# Editing a minibinder against a PilT domain protein

The target was the PilT protein domain protein from *Vulcanisaeta distributa*.

Target sequence: MSYLFDASSIMNITKYLRRDAVKVLRNNYVLDLTIYEVGNAIWRETALLKYLVEDEALTMYKDMLKIFSYMNIVKPKNPELVLNLAMKIRLTYYDAAYVTVASEEDLTLVTDDKKLIKVINDNRKAIIELLHKDVTVKSSDIFIGRNKQ

Starting binder sequence: SARRLVDAAERALRERAERKDAGEPSDDDWESIARALQAYADELVDIVFGPDDSERKFVFGMAISLRADKARAEGRSPLEFVDDDIERLRRIA

A model of the two together, with the target as the first chain:
């Protein structure tokens, strides 16, 4: 079973598992987009709210880049299909990229974005019609186990 | 009100840190303090920025972990560490 992690799930996994995150993430998948999403999240807190000082931001991002180096970094083979899916089921283009790549690569999508999970579940017929296969979605809780605390 | 809940969480966090401050806190004591501070930060983010701001929770949580590791390595008091980071977080609110 191979997994495609979105930014939300990778962020939660690395936050909760810290040094053990690689045991979960190694040899699994992210988008090239995910690298930008993480970088932007870190940048925003240094540039706009100033909670994070620059040395901390660089250390944090370096740690994330090391994790990504153990993963398969992929992108959509069919970006037109990404746009079609986004419009048909009202996802952002970026969320549709995750769903489309999960379909293209036969991966289980791991996301903690509850709105994305709901849209996928509410639109399974349209997803199957457009992508010609269902897309399995899980939360990072299957790796962290925090829901029963 | 939301402010009363935040104040209660801060008191509980400081009391936890004070109990770990005696003697030489273990690595597990520091991990417990960091996790409690992360939970406090998550609640603050929910109140100030909304429950869907998972990116901010990630960055705040990772920053807390980095700072806790540094504070432990420097032999700082858990209570001093917690007080400092609570003040950083309150400036955002």

All structures and changes in binding described here were predicted, not measured.

## Trial 1: F60L

Predicted binding for F60L, in binder helix 3, seemed level with the starting design, which remained the template (the best design so far). Phenylalanine had rested against target E45 and Y51, whereas leucine reached only Y51. A smaller hydrophobic side chain was apparently enough beside that ring.

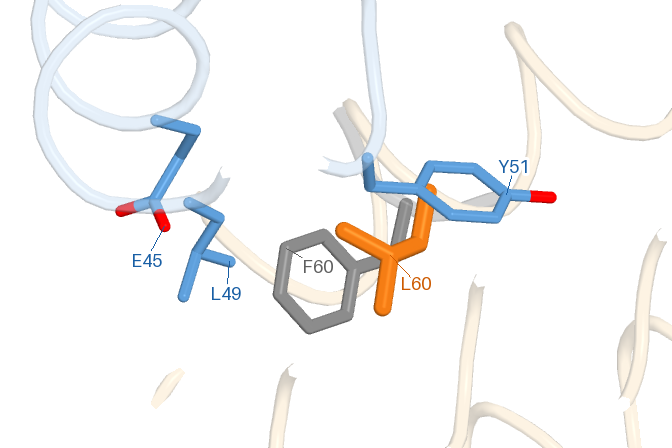
F60L near target E45, L49 and Y51, with the old side chain gray, the new one orange and target residues blue. In every panel, a dashed line is a polar contact in that particular model; some don't hold up in repeat predictions, and the text doesn't count them.

## Trial 2: A63G

A63G, in helix 3, was predicted to be neutral for binding. Alanine's methyl group had leaned on target Y51, while glycine only grazed Y51 and M60. The methyl probably contributed little, and the template was unchanged.

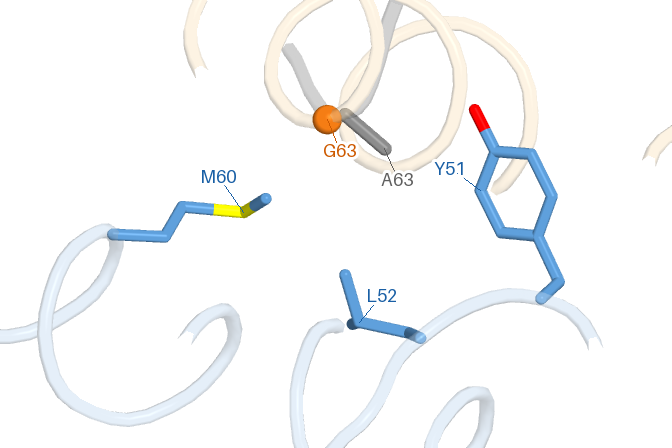
A63G beside target Y51, L52 and M60.

## Trial 3: D42E, A63S and R88E

For the variant combining D42E, A63S and R88E, in helices 2, 3 and 4 respectively, computed binding was far weaker than the template's. Binder D42 had formed a salt bridge with target K15, and the other two positions had touched target Y51. The variant could not be placed reliably on the target, so no single change could be blamed. All three were dropped.

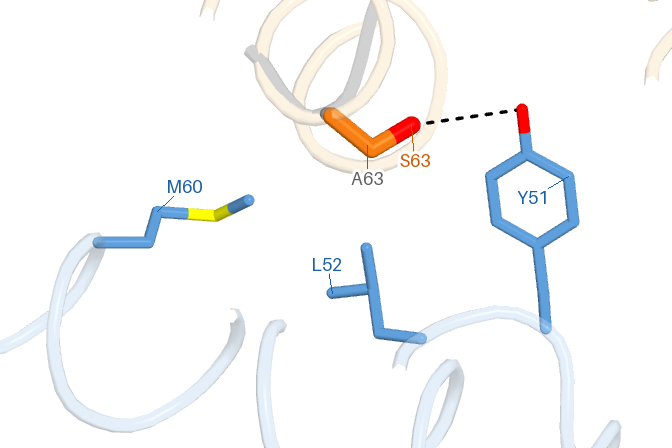
A63S with target Y51, L52 and M60.

## Trial 4: D42R, K57N and F58Y

The model suggested that D42R, with K57N and F58Y in helix 3, left affinity far lower, and the template stood. Binder K57 had only brushed target K15, while F58 had nestled against target M11 and M64. Arginine might have repelled K15, or tyrosine's hydroxyl might have suited the methionines poorly, but there was no dependable complex to inspect.

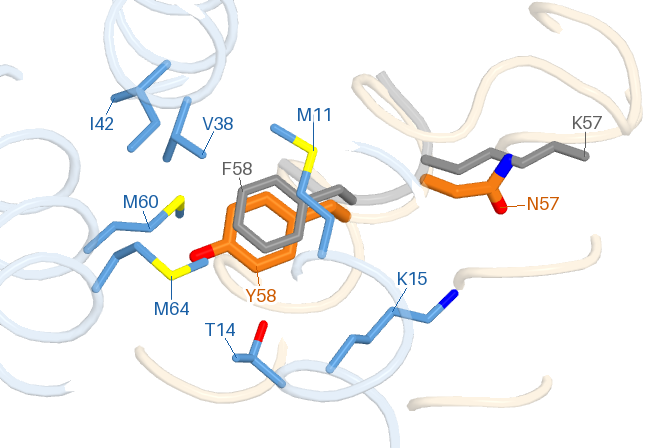
F58Y and K57N near target M11, K15 and M64.

## Trial 5: Q38A, R56Y and F60I

With Q38A in helix 2 and R56Y and F60I in helix 3, predicted binding came out weaker than the template's. Position 38 made no lasting contact either way. Tyrosine kept arginine's packing against target E45 and L49 but lost the salt bridge to E45, and isoleucine touched only target Y51. A bulky neutral group beside the glutamate may have hurt, though it was not tested alone. The set was discarded.

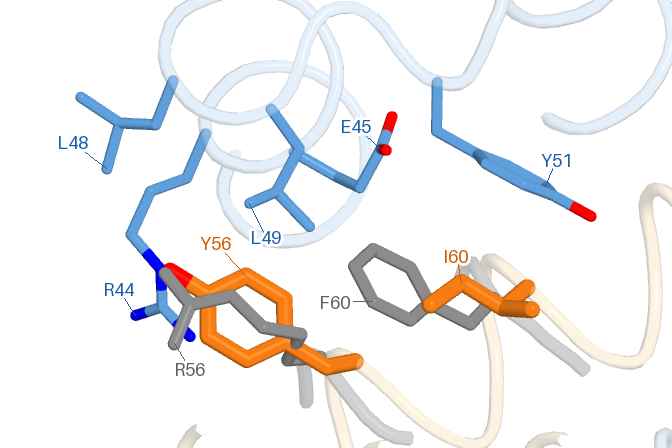
R56Y and F60I around target E45, L49 and Y51.

## Trial 6: R35W

Modelled binding for R35W, in helix 2, seemed level with the template, which stayed in place. Tryptophan still lay against target Y16 but lacked arginine's hydrogen bonds to the backbone of K15 and Y16. Binder E31 also lost its salt bridge to target R18. These polar links perhaps added little, since water competes for such groups.

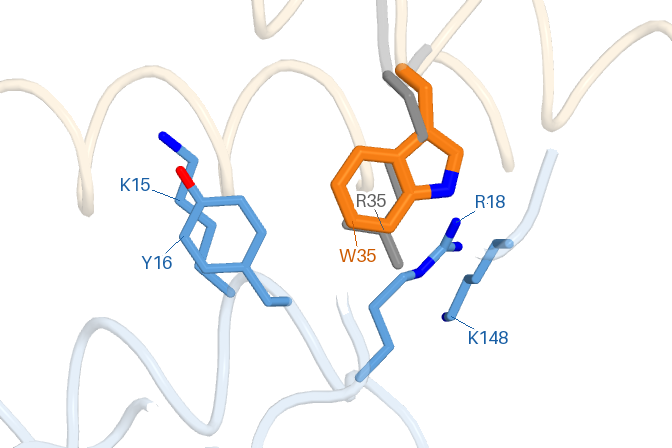
R35W beside target K15, Y16 and R18.

## Trial 7: D42P

D42P was predicted to be highly unfavorable for binding and was rejected. No trustworthy bound structure emerged. Proline cannot reproduce aspartate's salt bridge with target K15, and it also disrupts helical hydrogen bonding, so either lost charge pairing or a distorted helix 2 could have been responsible.

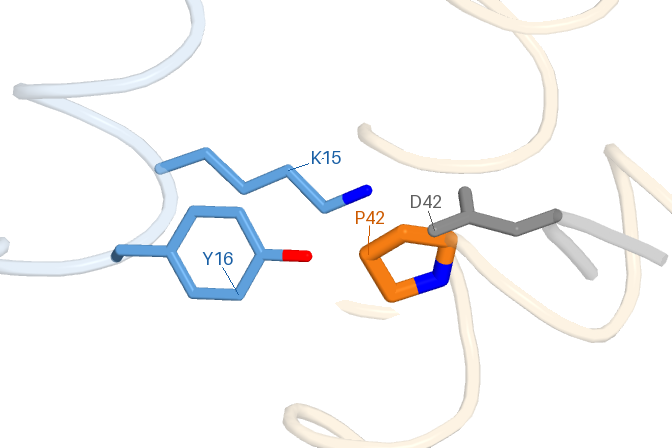
D42P laid onto the template's pose, near target K15 and Y16.

## Trial 8: L89F

For L89F, in helix 4, computed binding was on par with the template's. Both side chains touched target Y51, but in the variant, binder D85 lost its hydrogen bond to that tyrosine and binder R88 lost its packing there. The ring seemed to reshuffle contacts without net benefit, and leucine stayed.

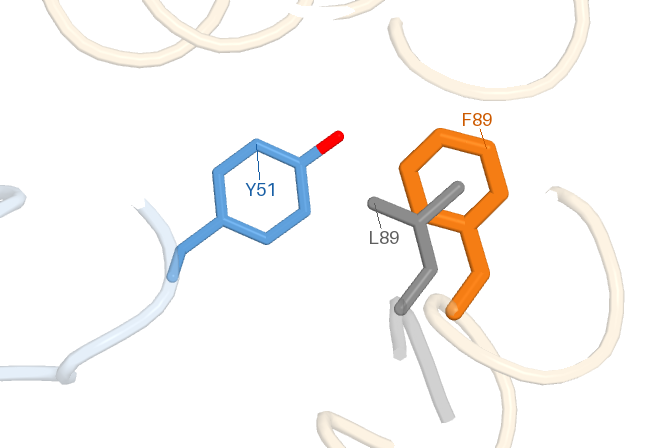
L89F next to target Y51.

## Trial 9: Q38I, R56A and F60L

The model suggested that Q38I, R56A and F60L together left affinity about where it was, and none was kept. Isoleucine skimmed target K15, and leucine met target L49 and Y51. Alanine hardly reached target E45, giving up the salt bridge. Either that bridge was dispensable when the replacement was small, or the accompanying changes compensated.

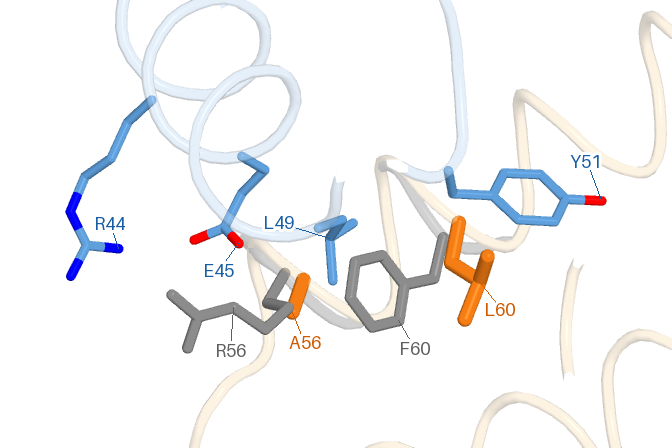
R56A and F60L near target E45, L49 and Y51.

## Trial 10: R56G, F60P and A63D

With R56G, F60P and A63D, predicted binding came out far weaker than the template's, and the set was dropped. The original residues had lined target E45, L49 and Y51, but the variant had no credible binding arrangement. Glycine and proline may have destabilized helix 3, and aspartate may have brought a charge into a largely nonpolar spot.

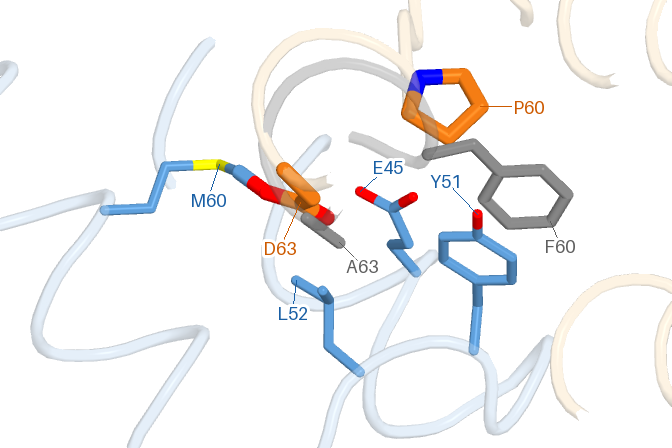
A63D and F60P with target E45, Y51, L52 and M60.

## Trial 11: F58W

Predicted binding strength for F58W seemed higher than the template's. Tryptophan preserved phenylalanine's contacts with target M11 and M64, extended to V38 and I42, and hydrogen-bonded to T14 and the M11 backbone. Neighboring binder V59 lost touch with target I42 and M60. The larger ring probably filled this hydrophobic pocket better while offering an NH to its polar groups. This variant became the template.

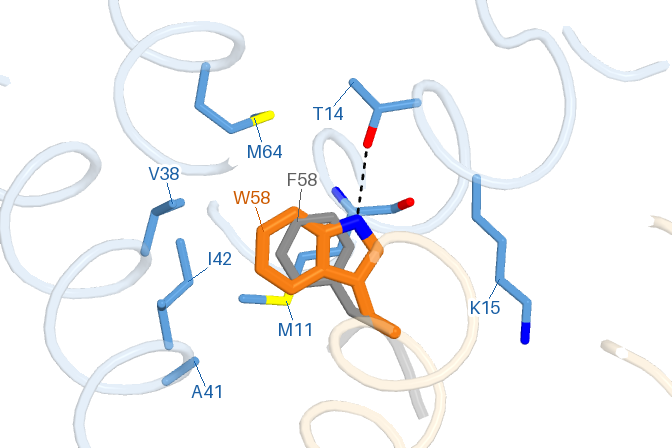
F58W among target M11, T14, V38, I42 and M64.

## Trial 12: R56M

R56M was computed to be unfavorable for binding relative to the new template, so arginine stayed. Methionine lay against target R44 and E45 but could not form arginine's salt bridge with E45. Covering that glutamate without pairing its charge likely cost more than the extra packing returned.

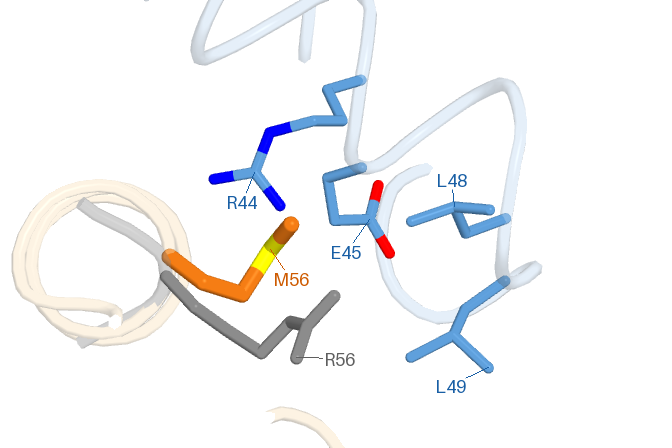
R56M beside target R44, E45, L48 and L49.

## Trial 13: A34L, F49S and F60L

For A34L and F49S in helix 2, combined with F60L, modelled binding was on par with the template's. Binder L34 reached target R18, which alanine had not, and binder S65 gained a hydrogen bond to it. Serine at 49 gave up the contact with target L49, while binder L60 kept phenylalanine's partners. Gains and losses may have cancelled, and the template was retained.

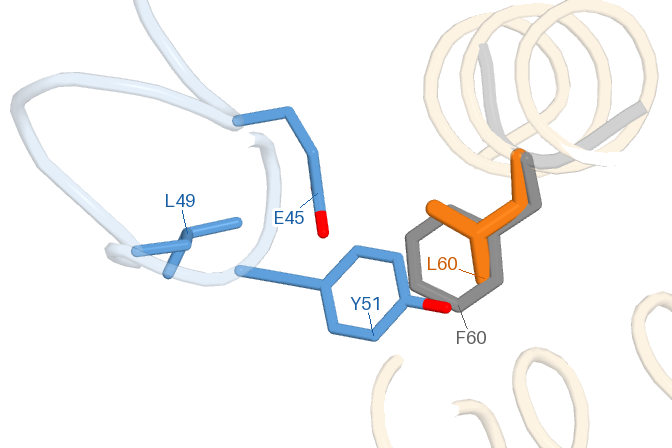
F60L with target E45, L49 and Y51.

## Trial 14: R56L

The model suggested that R56L left affinity lower than before, and it was set aside. Leucine pressed against target E45 and L49 without the salt bridge. As with methionine and tyrosine, a sizable uncharged side chain appeared to be a poor neighbor for the glutamate.

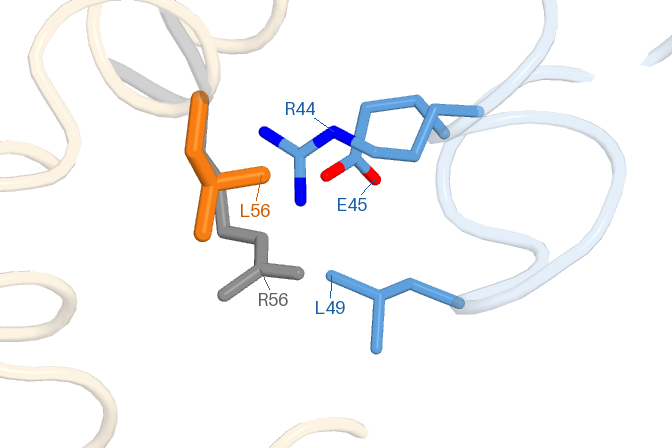
R56L near target R44, E45 and L49.

## Trial 15: V59L, M62V and L66F

With V59L, M62V and L66F, all in helix 3, predicted binding came out far weaker than the template's. Position 59 traded target A41 for I42 and M60, and the shorter valine at 62 lost target T14. Phenylalanine at 66 left target E56 and T59, scarcely meeting anything else, and binder R67 lost a hydrogen bond to target Y51. This helix face probably fitted less well, though the changes were not separated. None was kept.

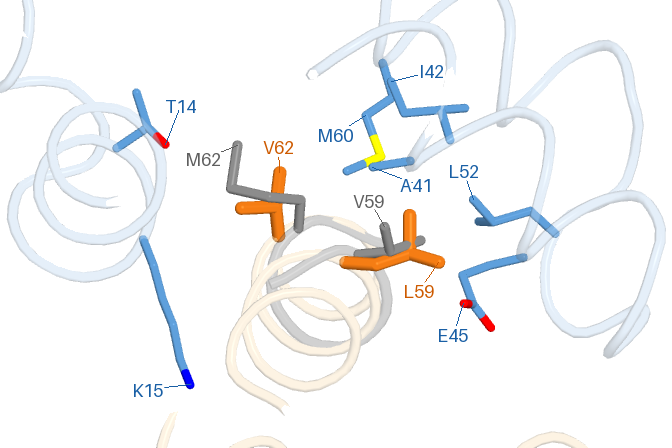
V59L and M62V among target T14, K15, A41, I42 and M60.

## Trial 16: K20L, A34L and A39G

Computed binding strength with K20L in helix 1, plus A34L and A39G in helix 2, seemed higher than the template's, and all three were carried forward. Binder L34 and S65 again engaged target R18, although binder R35 now brought a like charge close to it. Leucine plausibly suited the hydrocarbon stretch of that arginine. Positions 20 and 39 had no persistent target contact before or after, so contacts could not explain their roles, and A34L could not be credited alone.

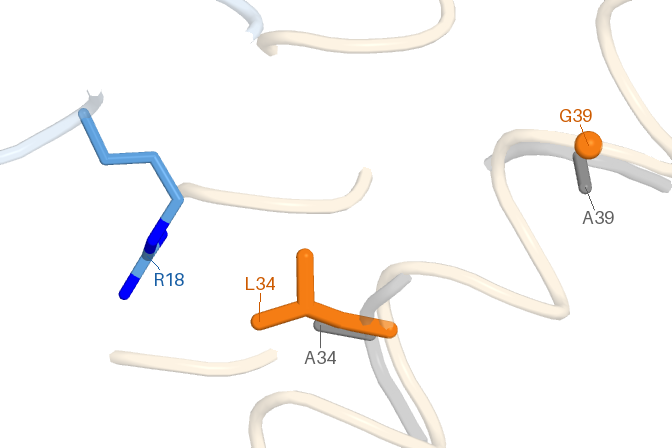
A34L and A39G shown with target R18.

## The final design and what the target wants

The best design carried K20L, A34L, A39G and F58W. It was predicted to bind far better than the start, with a confidently modelled interface.

Final binder sequence: SARRLVDAAERALRERAERLDAGEPSDDDWESILRALQGYADELVDIVFGPDDSERKWVFGMAISLRADKARAEGRSPLEFVDDDIERLRRIA

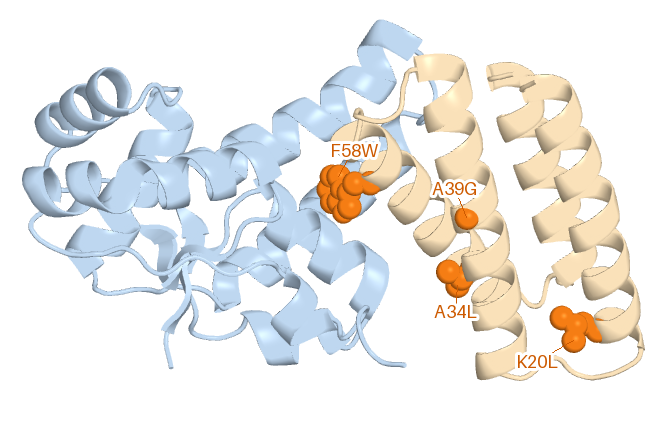
The final complex, with the target pale blue, the binder pale orange and side chains that differ from the start as orange spheres.

The predictions favored an interface built on binder helix 3. The clearest preference was tryptophan at 58, combining a broad ring with a hydrogen-bond donor among target M11, T14, V38, I42 and M64. Hydrophobic V59, M62 and L66 on the binder were best left together, while binder position 60 tolerated leucine, 63 glycine and 89 phenylalanine.

Around that core, the favored design paired opposite charges: binder D42 with target K15, E55 with target R44, R56 with target E45, R67 with target E56, and E31 and D69 with target R18. Leucine at binder position 34 added packing against R18, though a gain appeared only in one combination.

The predictions argued against sizable neutral residues at binder position 56 and proline in the contacting helices. Every variant that replaced binder D42 also fared far worse, although only proline was tested alone, making aspartate the safest choice there.